# Side-chain requirements of a minibinder against an Imm51 family immunity protein

The target was a bacterial Imm51 family immunity protein, represented by the sequence: MTKEEMNFEESIKPFELRDGSVCLDLVCSDYLHDVFNTRADEYFQGSGYDWNSLAKVFLKEKRPELSEKMTFDSEGDLFCVRSDDENALKAFIIDFKKACDNRTLILDLFSRAVDEFEI

The starting design was a 94-residue minibinder: SKKEIREKIIEIVKNANEEELEKIAEVLKEQLKKLGFDDLADLLEELLAEGDAKKAIQIVLKLMRVEIDKYYKGEEKKEIKQELLDKIEEKVNN

Predicted starting complex, target first:
């Protein structure tokens, strides 16, 4: 692993780059739990499916050109985004991480997130 | 496939009338208790009392999906979802 690869992987923490995907292990992380709690009365729990809702509004409003390249493979305890376009996946997670770290921006985006009632 | 099972349940609930929604809710409550998800079965009763049965069922199915993912994997998860679908279809078609 090169120095540049280590710097990139550190820069996107707590997200982890995997083979063709970027994931967040929700068992071991409380990242943005307080954001999801702002809509707890709508049954947002910070699950991988709720993370999908947040990522989708981000893509729609901030990076719509990347949206068609992303596939969500989340579970209740795992947020996971896949793409066969490595450059698109990296561009997504760089900007999504920046948005997630911007309190005002991410709260505003989340206020428009759509709850997906899917089993 | 697991994807096909999920899509069938979603479609049945989406298109269900009030009588069918009552039957689906009965099945869902029974299956939740069978799995030990008593808190979700209680929540279903509370939400049904608020008067929007379709929304109540959709919320509880979303939450059930999260709980199933925590405790069940692979074939066992598929069997749970298949049993739910089978029970819903049986109840609605009577």
């Amino acid at each position: 692993m090169t120095k540049e690869e280590m710097n990139f992987e550190e820069s996107i923490k707590p997200f982890e780059l995997r083979d063709g995907s970027v994931c967040l292990d929700l068992v071991c992380s409380d990242y943005l739990h307080d954001v999801f709690n702002t809509r707890a009365d709508e049954y947002f729990q910070g699950s991988g499916y709720d993370w999908n809702s947040l990522a989708k509004v981000f893509l729609k409003e901030k990076r719509p050109e990347l949206s068609e390249k992303m596939t969500f493979d989340s579970e209740g305890d795992l947020f996971c985004v896949r793409s066969d376009d490595e450059n698109a996946l990296k561009a997504f997670i760089i900007d999504f991480k920046k948005a997630c770290d911007n309190r005002t921006l991410i709260l505003d985006l989340f206020s428009r997130a759509v709850d997906e009632f899917e089993i | 496939s697991k994807k096909e099972i999920r899509e069938k349940i979603i479609e049945i609930v989406k298109n269900a009338n009030e009588e069918e929604l009552e039957k689906i809710a009965e099945v869902l409550k029974e299956q939740l208790k069978k799995l030990g998800f008593d808190d979700l079965a209680d929540l279903l009763e509370e939400l049904l009392a608020e008067g929007d049965a379709k929304k109540a069922i959709q919320i509880v199915l979303k939450l059930m999906r999260v709980e199933i993912d925590k405790y069940y994997k692979g074939e066992e998860k598929k069997e749970i979802k298949q049993e739910l679908l089978d029970k819903i279809e049986e109840k609605v078609n009577n």

The site consisted mainly of target loops, bearing Tyr43 and Gln45, Glu75 and Gly76, and the tail from Asp115 to Ile119, together with the helical residues Tyr49 and Asp50. Helix 4 of the binder supplied most of the starting contacts, while helix 1 met the tail. No binder was made or assayed; all structures and outcomes were computed.

## 1. L47Y and K81L

The swaps L47Y and K81L greatly weakened the predicted interaction relative to the starting design. Binder Leu47 and Lys81 had only grazed target Tyr43 and Ile119, respectively. The variant could not be placed reliably on the target, leaving the cause unclear.

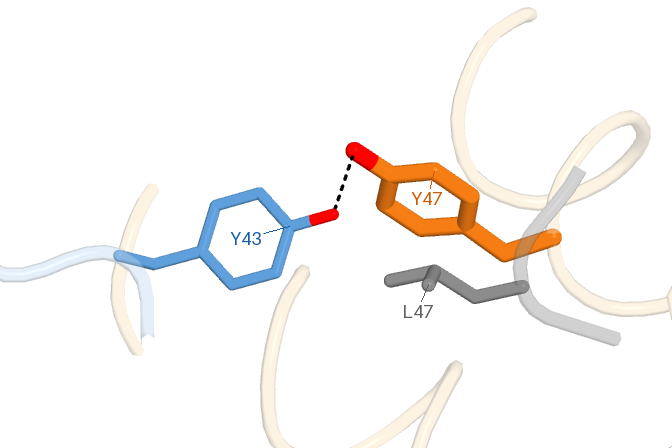
The L47Y swap near target Tyr43, with the old side chain in gray, the new in orange and the target in blue. The close-ups each come from a single predicted structure, whose polar contacts are dashed; the discussion ignores those that don't recur across predictions.

## 2. L63Y

The L63Y swap compromised predicted affinity. Like the leucine it replaced on helix 4, the tyrosine rested against target Tyr43 and Gln45. With the partners unchanged, a poorer fit of the larger, flatter ring was one possible explanation.

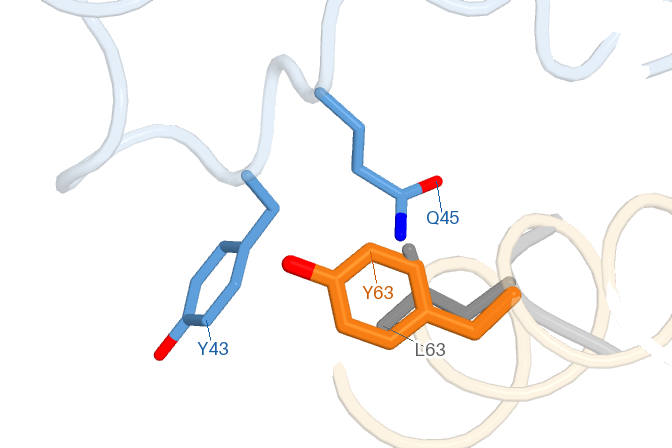
L63Y beside target Tyr43 and Gln45.

## 3. I9P

Predicted affinity with I9P was essentially unaltered, and the swap was not kept. Binder helix 1 lost its packing from Ile9 and Arg6 to target Ile119, but binder Lys8 formed a salt bridge with target Glu118 and binder Lys62 reached target Phe117. Proline usually disrupts helices, but these gains may have offset the cost.

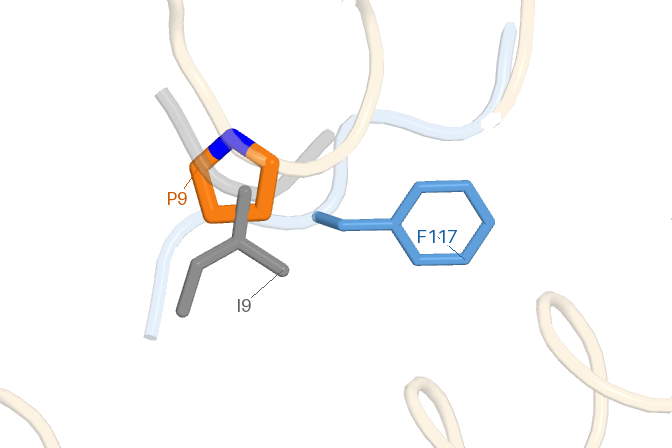
I9P near target Phe117, with the old binder laid onto the new pose.

## 4. L63F and K81I

For the variant carrying L63F and K81I, modelled binding was weaker than that of the running best. Binder Phe63 still lay against target Tyr43 and Gln45, while position 81 lost its marginal contact with target Ile119. The result echoed L63Y, suggesting that a ring suited position 63 poorly, although K81I may have contributed.

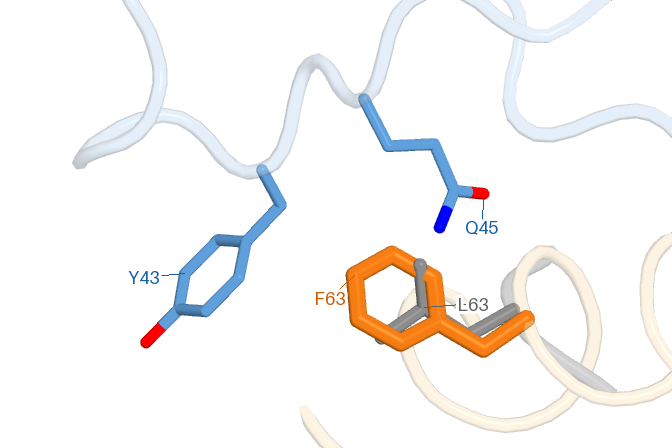
L63F beside target Tyr43 and Gln45.

## 5. K62F and L84R

With K62F and L84R, affinity was expected to fall sharply. Binder Lys62, on helix 4, had formed salt bridges with target Asp50 and Asp115 and a hydrogen bond to the backbone of target Tyr43, whereas binder Leu84 only brushed target Ile119. No dependable binding arrangement emerged. Phenylalanine cannot make those polar bonds, a plausible cause that this pairing did not isolate.

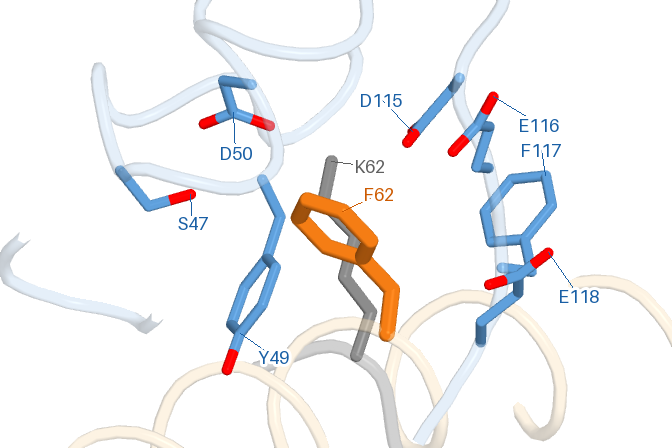
K62F laid onto the earlier design's pose, among target residues including Tyr49, Asp50, Asp115 and Phe117.

## 6. I10V and D52N

Together, I10V and D52N strengthened the predicted interaction, and this variant became the running best. On binder helix 1, Ile10 had packed against target Glu118 and Ile119; the smaller valine merely skimmed target Phe117 and Glu118. Binder loop position 52 made no lasting contact in either form. The contacts did not explain the gain, though removing a negative charge might have suited this acidic target.

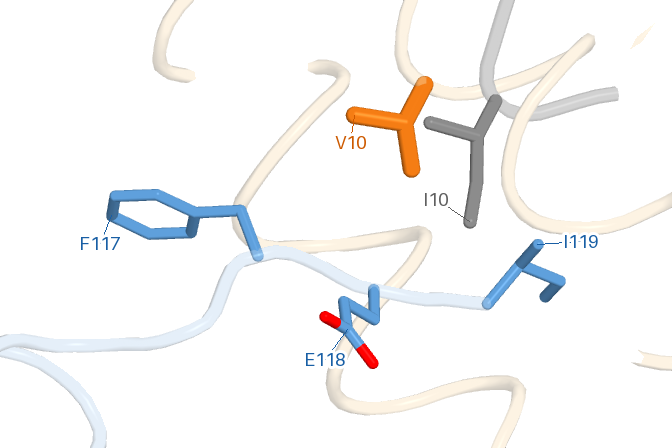
I10V near target Phe117, Glu118 and Ile119.

## 7. L61M and K62M

The helix 4 swaps L61M and K62M reduced predicted affinity relative to the new running best. Binder position 61 lost contact with target Ile119, and the binder shifted. Its Met62 lay against target Tyr49 and Phe117 but lacked the lysine's salt bridges and hydrogen bond, for which nonpolar packing may have been a poor substitute.

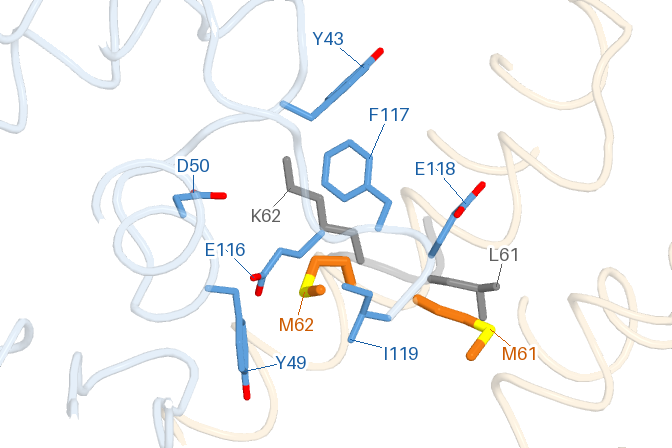
K62M and L61M among target residues including Tyr49, Asp50, Phe117 and Ile119.

## 8. L63I and L84H

Predicted affinity with L63I and L84H was severely compromised. Binder Leu63 had rested on target Tyr43 and Gln45, and binder Leu84 had scarcely reached target Ile119. Isoleucine branches closer to the backbone than leucine and might have fitted badly, but the variant's placement was too uncertain to implicate either swap.

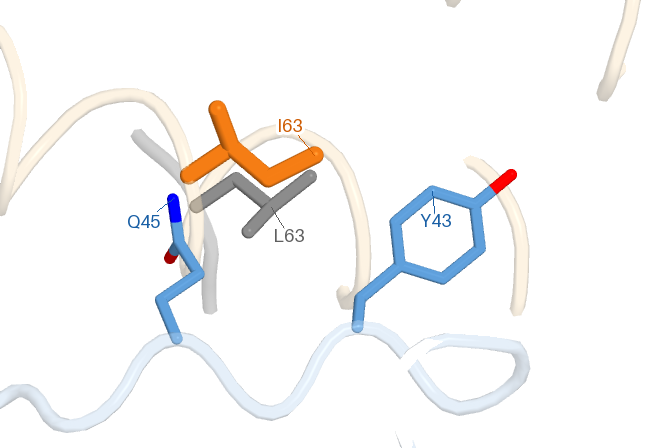
L63I beside target Tyr43 and Gln45.

## 9. N52D and R65K

The variant with N52D and R65K was modelled to bind far more weakly than the running best. Binder Arg65, on helix 4, had spanned target Tyr49, Glu118 and Ile119 and formed a salt bridge with that glutamate. The shorter lysine retained only target Tyr49, suggesting that reach to the tail mattered more than charge alone. However, N52D also reversed an earlier accepted swap, although that position still had no stable contact.

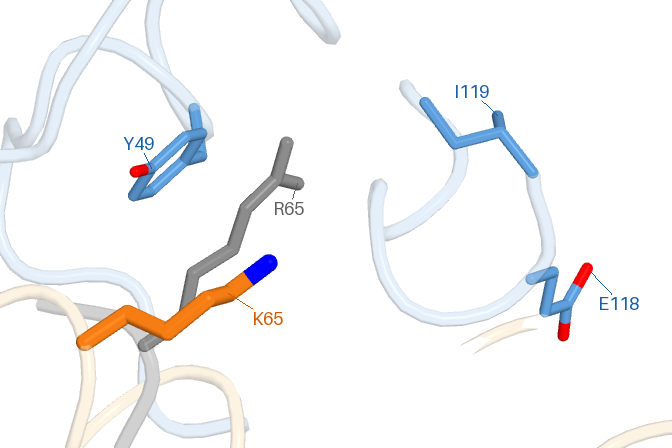
R65K with target Tyr49, Glu118 and Ile119.

## 10. L63H and D69K

With L63H and D69K, expected affinity dropped steeply. Binder Asp69, on helix 4, had hydrogen-bonded to target Tyr49 and the backbone of target Gly76, despite the nearby negative charge of target Glu75. Lysine cannot accept such bonds, and histidine made binder position 63 more polar. Either could have mattered, and no reliable complex was available to distinguish them.

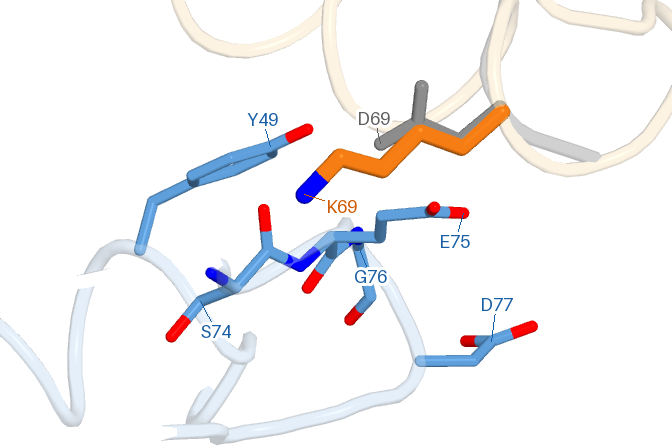
D69K laid onto the earlier design's pose, near target Tyr49 and Ser74 to Asp77.

## 11. E45K and V66Y

The swaps E45K and V66Y greatly weakened the computed interaction. Binder position 45, on helix 3, had no stable contact before or after. On helix 4, Val66 had sat against target Tyr49 and Gly76, whereas tyrosine met target Gln45, Ser47 and Gly76. Salt bridges appeared elsewhere, but the one between binder Arg65 and target Glu118 was lost, possibly because the bulky ring disturbed the helix's seating.

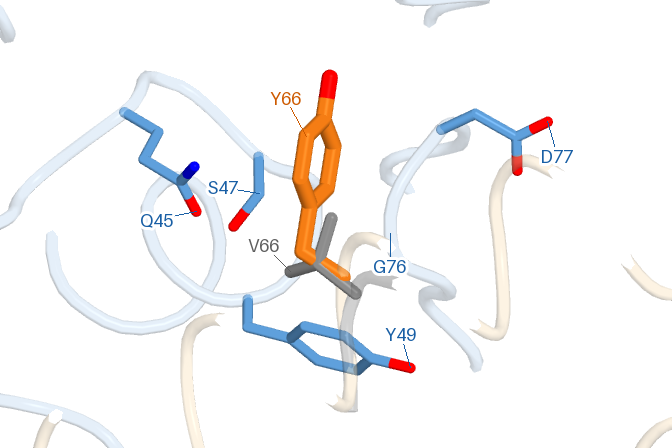
V66Y among target Gln45, Ser47, Tyr49, Gly76 and Asp77.

## 12. K62N

The single swap K62N severely compromised predicted affinity. Asparagine hydrogen-bonded to target Asp115 and touched target Phe117, but the salt bridges and the bond to the target's Tyr43 backbone disappeared, and the binder moved. This variant isolated position 62 and supported the inference that it needed a long, positively charged side chain.

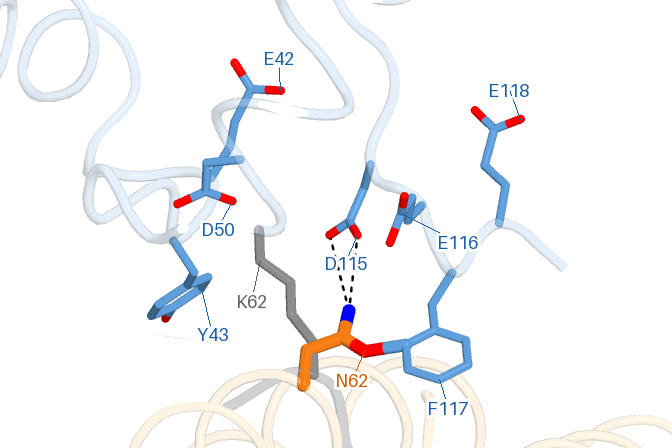
K62N among target residues including Tyr43, Asp50, Asp115 and Phe117.

## 13. L61F and R65Y

Predicted affinity with L61F and R65Y was greatly improved, and both swaps entered the running best. As the binder shifted, its position 61 exchanged target Ile119 for Phe117. Binder Tyr65 kept contact with target Tyr49 and also met Phe117, giving up the arginine's contacts with target Glu118 and Ile119. The resulting cluster of aromatic rings may have outweighed the lost salt bridge, although neither swap was tried alone.

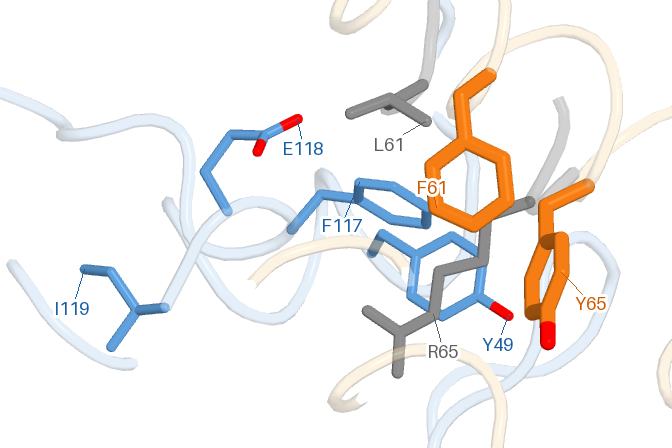
R65Y and L61F with target Tyr49, Phe117, Glu118 and Ile119.

## 14. F61N

Modelled binding of the F61N variant was on par with that of the running best, which retained Phe61. Asparagine still contacted target Phe117, while binder Val10, Val13 and Lys14 gained contact with target Ile119. A ring at position 61 thus seemed dispensable. This pointed toward binder Tyr65 in the preceding gain, unless the new helix 1 contacts had compensated.

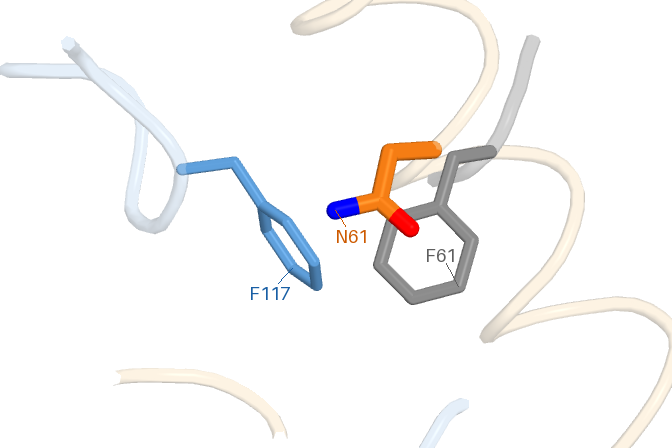
F61N beside target Phe117.

## 15. I59L

With I59L, affinity was expected to decrease. Both isomers packed against target Tyr43 from helix 4, so the local contacts did not explain the loss. Side-chain shape may have mattered, as may a new approach of binder Arg6 to the similarly charged target Lys56.

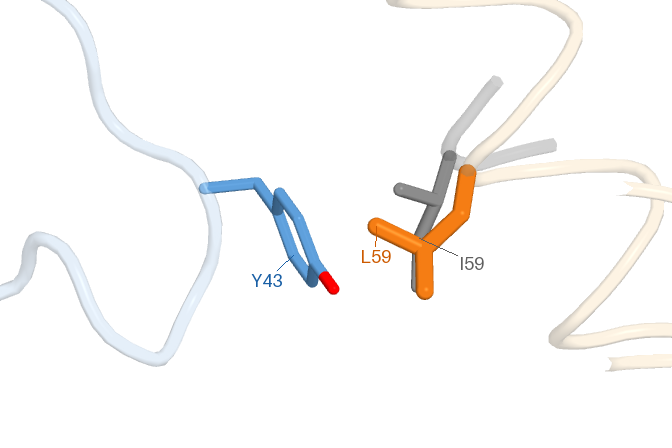
I59L beside target Tyr43.

## 16. R6Q

The R6Q swap strengthened the predicted interaction and was carried forward. Glutamine preserved the helix 1 contact with target Phe117, which binder Gln58 now also reached, and binder Val13 and Lys14 settled against target Ile119. A shorter, neutral side chain may have let the tail lie more favorably along the binder.

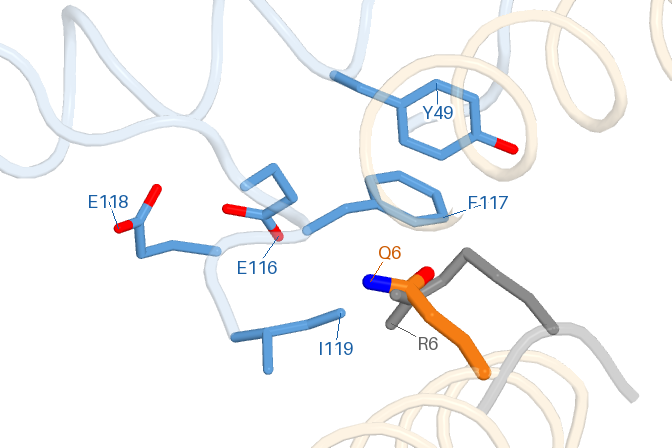
R6Q with target Tyr49 and Glu116 to Ile119.

## The final design

The best design overall carried R6Q, I10V, D52N, L61F and R65Y. Its interface was confidently modelled, and its predicted binding far exceeded that of the starting design.

Its sequence was: SKKEIQEKIVEIVKNANEEELEKIAEVLKEQLKKLGFDDLADLLEELLAEGNAKKAIQIVFKLMYVEIDKYYKGEEKKEIKQELLDKIEEKVNN

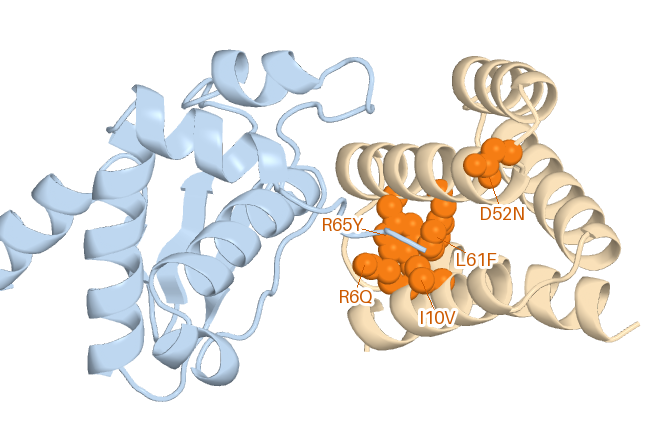
The final complex, with the target in pale blue, the binder in pale orange and side chains differing from the start as orange spheres.

## What the target wanted from a binder

The predictions favored an interface carried by binder helix 4. The clearest requirement was lysine at position 62, joining target Asp50, Asp115 and the Tyr43 backbone. Tyrosine at 65, against target Tyr49 and Phe117, was favored alongside either phenylalanine or asparagine at 61. Isoleucine at 59 and leucine at 63 were preferred near target Tyr43. Binder Val66 and Asp69 appeared suited to target Tyr49 and Gly76, though that evidence came only from paired swaps.

Outside helix 4, the predictions favored glutamine at binder position 6, and valine at 10 together with asparagine at 52. They argued against neutral residues at 62, aromatic rings at 63 and leucine at 59 and, less certainly, against lysine at 65 or 69 and a bulky ring at 66.